The starting design was a 64-residue minibinder that laid two helices against a CMP/dCMP-type deaminase domain-containing protein from the tortoise Chelonoidis abingdonii. All structures were modelled, and the effect of each sequence change was inferred from those predictions rather than measured.

Target sequence: MQYMLYEIKWSNNKKPWQSCCHSTRTEHAEIHFIEDVFQEQRSDPSAHCSITWYMSWSPCGDCCKEIRDFLKDQPNVNLVIYVARIYWHKEETNRQGLRSLVNIGVTIRVMDLPAYSYCWRTFVDDDDEDEDDYWPRHFAPWIMLYSLELQTILQNIPSCLEISTDENQTPVFSLCVEDDQQKRALTSANP

Starting binder sequence: QRRRESALRRFRHLEKAFGAFEERLENADDEEEEELIELMEELYEIFAEVMFEMIVEAARRRRQ

Modelled complex:
Amino acid sequence: MQYMLYEIKWSNNKKPWQSCCHSTRTEHAEIHFIEDVFQEQRSDPSAHCSITWYMSWSPCGDCCKEIRDFLKDQPNVNLVIYVARIYWHKEETNRQGLRSLVNIGVTIRVMDLPAYSYCWRTFVDDDDEDEDDYWPRHFAPWIMLYSLELQTILQNIPSCLEISTDENQTPVFSLCVEDDQQKRALTSANP
Amino acid sequence: QRRRESALRRFRHLEKAFGAFEERLENADDEEEEELIELMEELYEIFAEVMFEMIVEAARRRRQ
């Protein structure tokens, strides 16, 4: 399931629009945002618009194409994308899709602990609990590894985890599980 | 609310499991290391899914 949290900030309005959506069997969350959410929240076309997406999975190659077309039609829109995981990170169409977004000025980052904390405070309203203290820090190394892998995709270089070691040492594990057949079962609603 | 309490319990379980796998990784051979990394990836996926699901549900209630 693809989840999306989003913020829309118009330069002529100081209050951001903050909401969420998710994929359905027939529609990706990215497409729903572009075709429905953004159109309903439209303001003055001459005003600058900052959009931030927080997504559980990076957009696939086909969605990247739709995002590019959207931004081409919206020259005053700036888009930043945070992703928790990278969808089929070894598939060239997805890798090229992500690079193409960055080439037109989209910022893409992996969700880090501050981003998770921000999403909690921003979208999970007024709970008097201090959930920042409970935030599991054990995931920080994993977030770092995904961030490095994203960098290899964007720079079109081999996996950053190609740490060469002697056969007699425990190698640094690569997160690129290219020969793992089980990863094909993680296909979202968009094949 | 019960949903938040349930999610916090799941986060605690994920944290304990992740810590246990992290400790085992220290002495793992190549095959065990690969298995542990895959399990830790699954734990991160569950964490991200629970986090986003919980936030989406809370956001829906806030809008009533």

The binder's first helix ran along the target's Y134, P136, H138 and F139. Its second helix made most of the interface, placing Y44 among the target's Y116, F139, W142, I143 and Y146, and E41 and E45 in salt bridges with the target's R85. Further along, binder residues F52 and I55 reached a largely nonpolar surface around the target's L5. Each step altered the binder and was compared with the working design, the best up to that point.

The first step, I37L in the second helix, was predicted to be tolerated. Leucine kept isoleucine's contact with the target's W142 and also reached F173, while binder contacts with Y134 and Y3 were lost elsewhere. The similarly sized side chains appeared interchangeable, and the change was not kept.

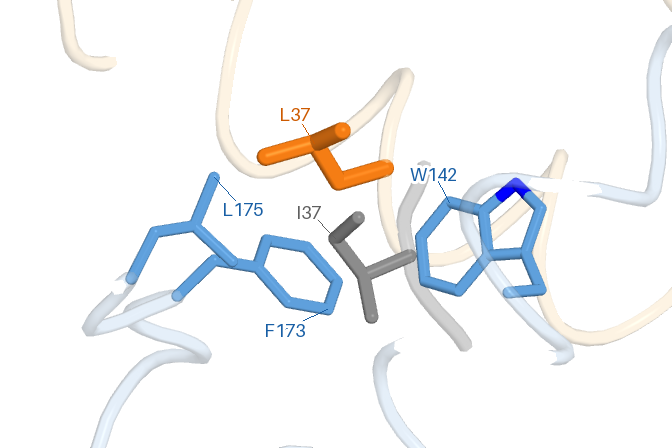
I37L beside target W142, F173 and L175, with the old side chain gray, the new one orange and target residues blue. These views use one predicted model apiece and draw its polar contacts as dashes; the discussion ignores those that don't recur across predictions.

E22D, in the first helix, was predicted to leave stability about the same. Glutamate had only grazed the target's H138 and P141, and the shorter aspartate grazed H138 alone, so there was probably little to lose.

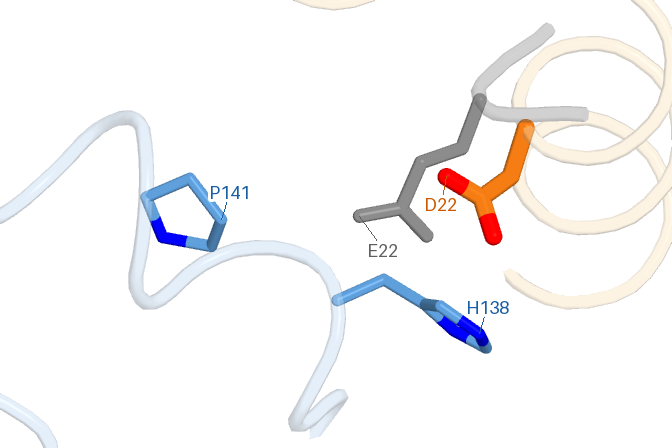
E22D with target H138 and P141.

For E33Y, the prediction was likewise neutral. This second-helix glutamate had no consistent partner, and tyrosine merely brushed the target's R184. A few contacts lapsed elsewhere, including the hydrogen bond from binder E41 to target Y146, at no evident cost.

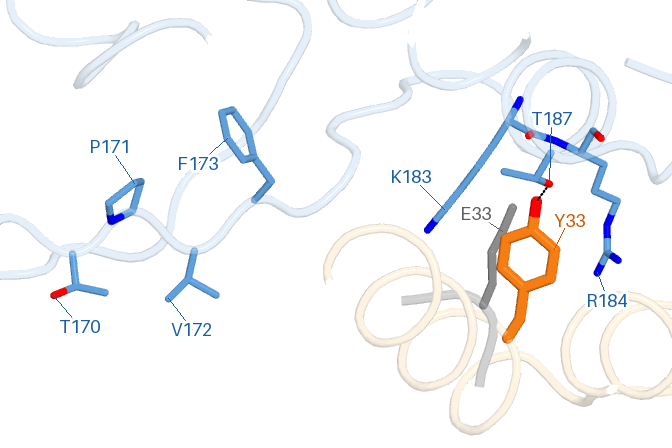
E33Y near target F173, K183 and R184.

Together, R12F, D30L and Y44L were predicted to destabilize the complex. No reliable binding arrangement emerged, so the new contacts could not be read. Binder R12 had hydrogen-bonded to the target's Y134, D30 had scarcely reached Q169, and Y44 had filled an aromatic pocket, hydrogen-bonding to Y116 and the A84 backbone. Losing that ring was a plausible cause, but the changes were not separated, and all were discarded.

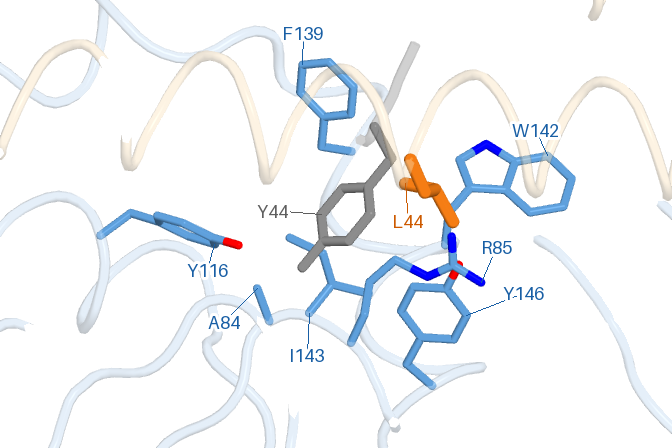
Y44L among target Y116, F139, W142, I143 and Y146.

E45P was predicted to be damaging, and it too left the binder's placement uncertain. Glutamate had rested against the target's W57 and paired with R85. Proline cannot donate a backbone hydrogen bond, so it probably disturbed the middle of the second helix. The starting sequence remained the working design.

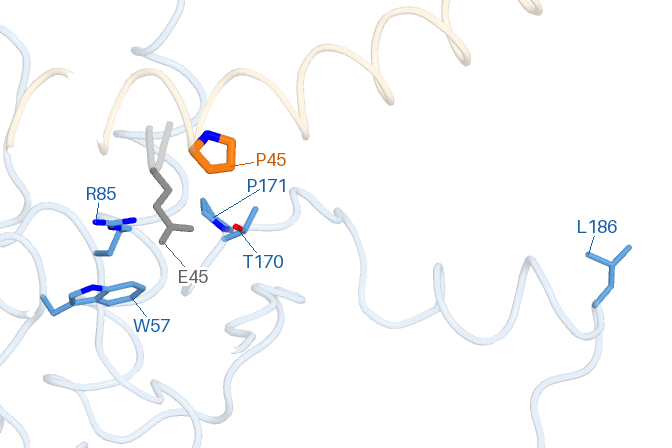
E45P with target W57 and R85.

The next change, I55M, was predicted to stabilize the complex. Methionine retained the contacts with the target's L5, C119 and V124 and gave up F123, while binder I37 picked up target P171. A flexible, unbranched chain may have fitted this nonpolar patch more comfortably, although the contacts alone did not explain the gain. I55M entered the working design.

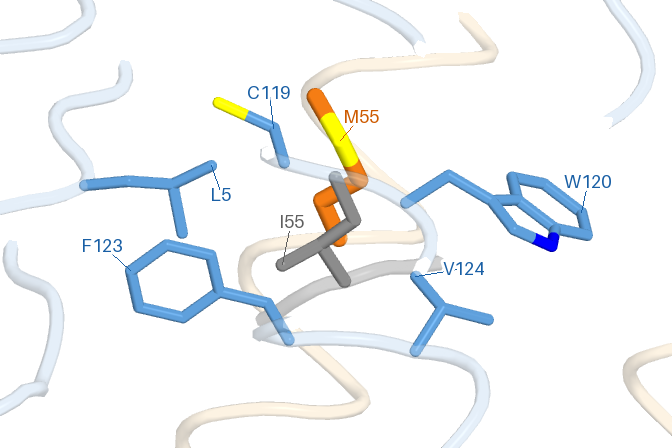
I55M among target L5, C119, W120, F123 and V124.

A step combining M40F, E45M and M54F in the second helix was predicted to be tolerated. Binder F40 added the target's P141 to an existing W142 contact, and F54 added V124 to W120. Binder M45 stayed against target R85 without the salt bridge. Gains and losses may have cancelled, and none of these changes was retained.

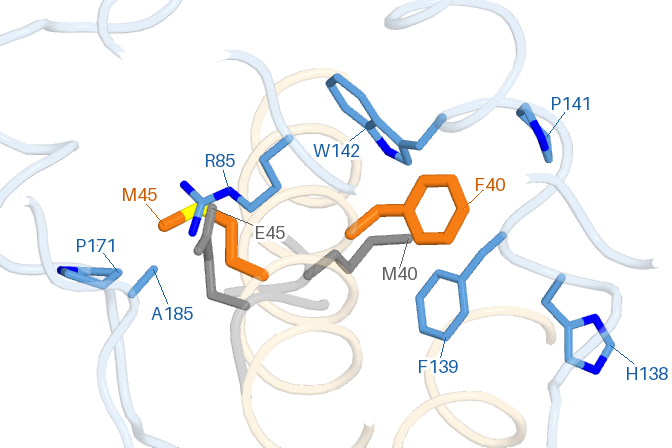
M40F and E45M near target R85, P141 and W142.

F11N was predicted to make little difference. The first-helix phenylalanine had leaned on the target's W120, whereas asparagine found no lasting partner. Binder M55 now touched W120, which may have compensated.

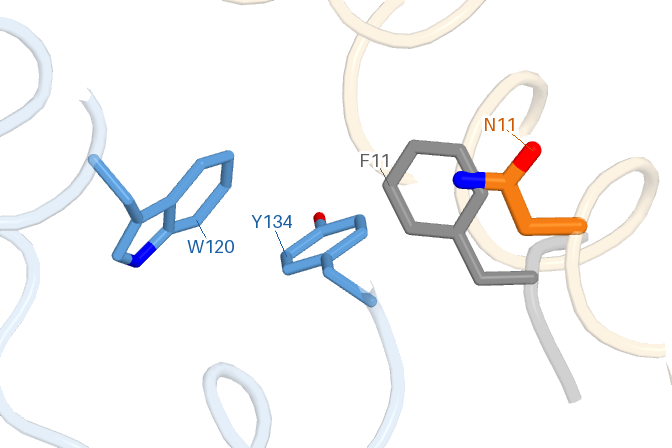
F11N with target W120 and Y134.

No clear effect on stability was predicted for E15F, although the binder shifted on the target. Glutamate had lain against the target's P136 and H138, while phenylalanine only skimmed Y134. Binder F18 lost target H138 and W142, but binder L25 gained H138 and M40 gained F139, suggesting an exchange of comparable contacts.

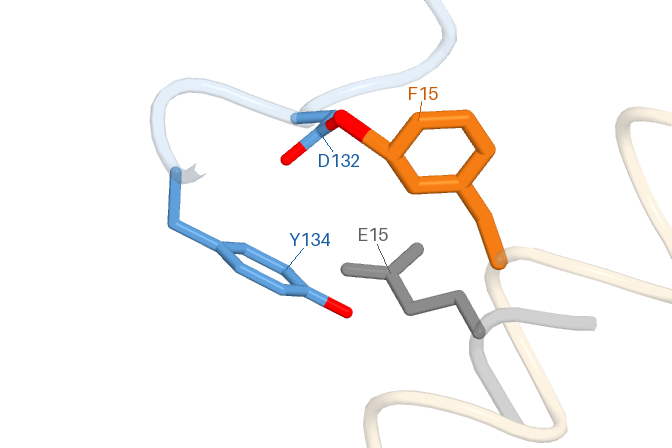
E15F near target D132 and Y134, with the old binder laid onto the new pose.

Y44F was predicted to be tolerated. Removing the hydroxyl cost the hydrogen bond to the target's Y116, but the ring still met F139, I143 and Y146. The pocket therefore seemed to depend more on the ring than on that bond. The working design kept its tyrosine at this step.

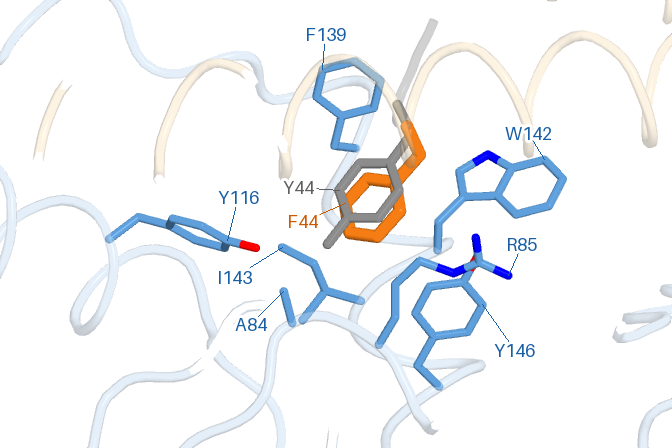
Y44F among target Y116, F139, I143 and Y146.

Reversing a second-helix charge with E42R left the predicted stability essentially unchanged. Neither side chain engaged the target consistently. Elsewhere, binder E45 lost its salt bridge to target R85 and several packing contacts appeared, with no net benefit.

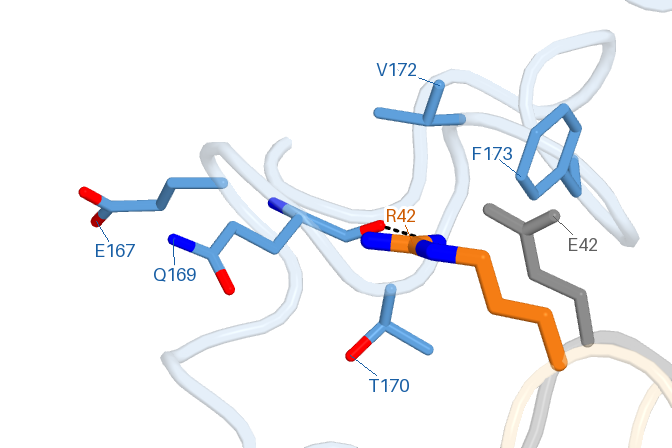
E42R near target E167, Q169 and T170.

In the first helix, F18H was predicted to be advantageous. Histidine preserved phenylalanine's packing against the target's H138 and F139, and replaced a nonpolar contact with W142 by a hydrogen bond. Binder E15 also gained a hydrogen bond to the backbone of target R137. A ring with polar atoms probably suited this partly polar edge of the aromatic cluster, and F18H joined I55M in the working design.

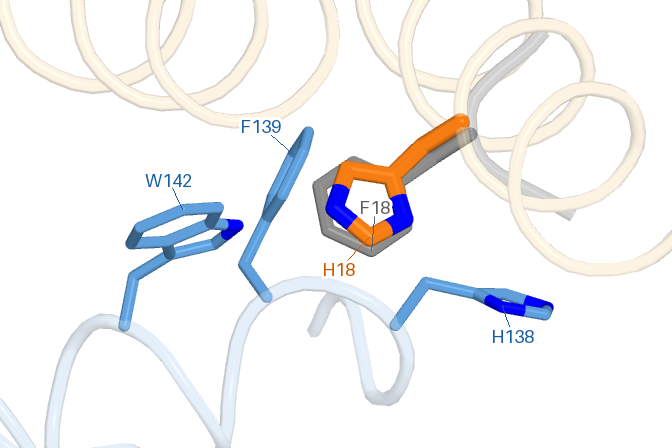
F18H with target H138, F139 and W142.

Y44E was predicted to destabilize the complex severely. Glutamate still touched the target's F139 and W142 and hydrogen-bonded to H138, but it lost I143, Y146 and the bond to Y116. Binder E15, H18 and E22 lost contacts as well. Since phenylalanine had been tolerated, the likely cause was the exchange of a ring for a charge in hydrophobic surroundings. The change was rejected.

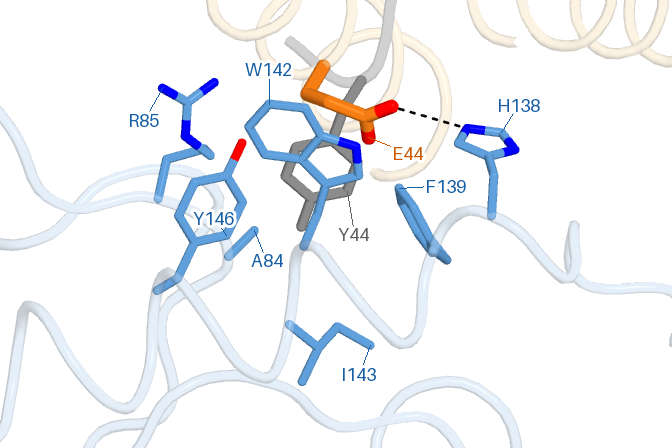
Y44E among target H138, F139, W142, I143 and Y146.

Near the binder's C terminus, R60Q was predicted to be neutral. Glutamine hydrogen-bonded to the target's H22 as arginine had, suggesting that the positive charge was dispensable. The working design stayed as it was.

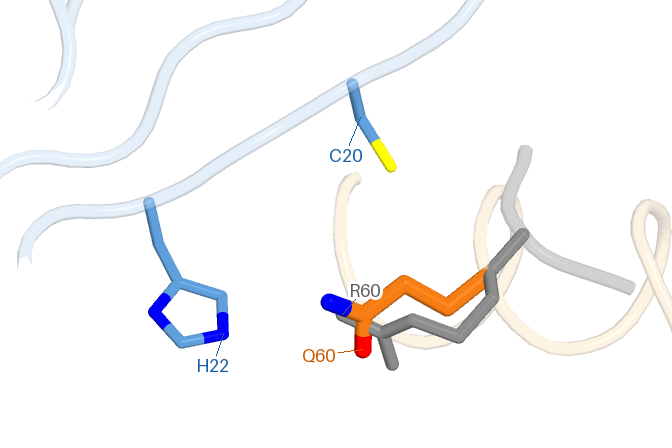
R60Q with target C20 and H22.

Y44F, A48L and A59W, made together, were predicted to stabilize the complex. Binder F44 remained against the target's F139, W142 and Y146, without the bond to Y116. At binder position 48, alanine had touched target R85, and leucine extended to A84 and Y116 as well. At position 59, tryptophan kept alanine's contacts with target C20 and F123, added Q18 and S19, and formed a backbone-to-backbone hydrogen bond with F123. Y44F alone had been neutral in an earlier design, so the larger side chains plausibly helped by filling vacant space, but their shares could not be assigned. All three changes were carried forward.

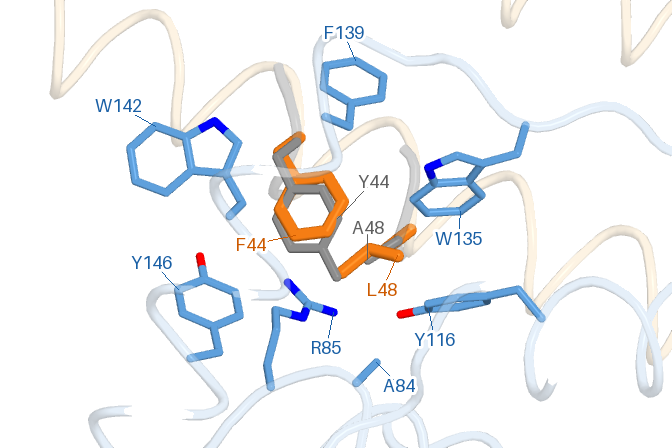
Y44F and A48L among target A84, R85, Y116, F139, W142 and Y146.

The combination of I37L, E45S and M51L was predicted to be tolerated. Binder position 37 remained at the fringe of the target's W142. Serine hydrogen-bonded to target R85, which glutamate by then hardly reached. Binder L51 kept the target's Y116 and W120 but lost W135, and some contacts lapsed elsewhere. With no net advantage, the changes were left out.

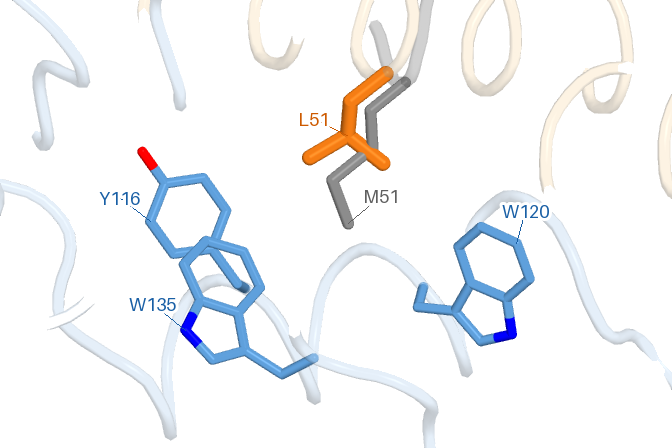
M51L with target Y116, W120 and W135.

The best design overall thus carried F18H, Y44F, A48L, I55M and A59W. It was predicted to form a far more stable complex than the starting design, and its interface was modelled with confidence.

Final binder sequence: QRRRESALRRFRHLEKAHGAFEERLENADDEEEEELIELMEELFEIFLEVMFEMMVEAWRRRRQ

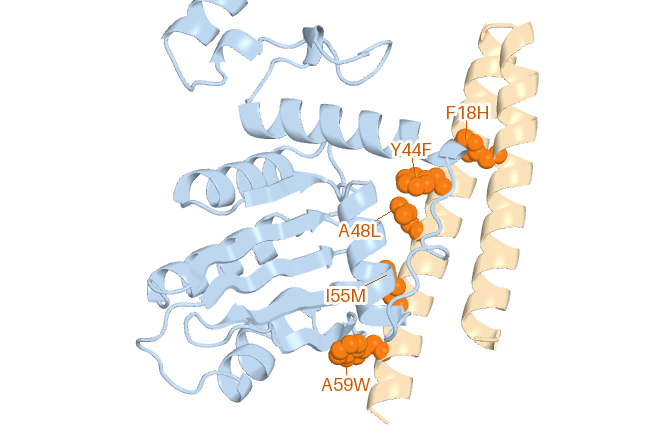
The final complex, with the target pale blue, the binder pale orange and side chains that differ from the start shown as orange spheres.

For this target, the predictions favored a helix with a continuous hydrophobic face. Binder position 44 called for an aromatic ring, tyrosine or phenylalanine, against the target's F139, W142 and Y146. Binder F47, M51 and F52 continued that face across the target's W135, Y116 and Y3, respectively, and methionine was preferred to isoleucine at position 55, beside target L5, C119 and V124. Leucine at binder position 48 and tryptophan at 59 were favored as part of a set. On the other helix, position 18 did best with histidine, a ring able to hydrogen-bond to the target's W142.

The changes tried at binder positions 11, 15, 22, 33, 37, 42 and 60 brought no predicted gain, and position 45 did not appear to need its salt bridge. The predictions argued against proline at 45, within the main binding helix, and most strongly against replacing the ring at 44 with a negative charge.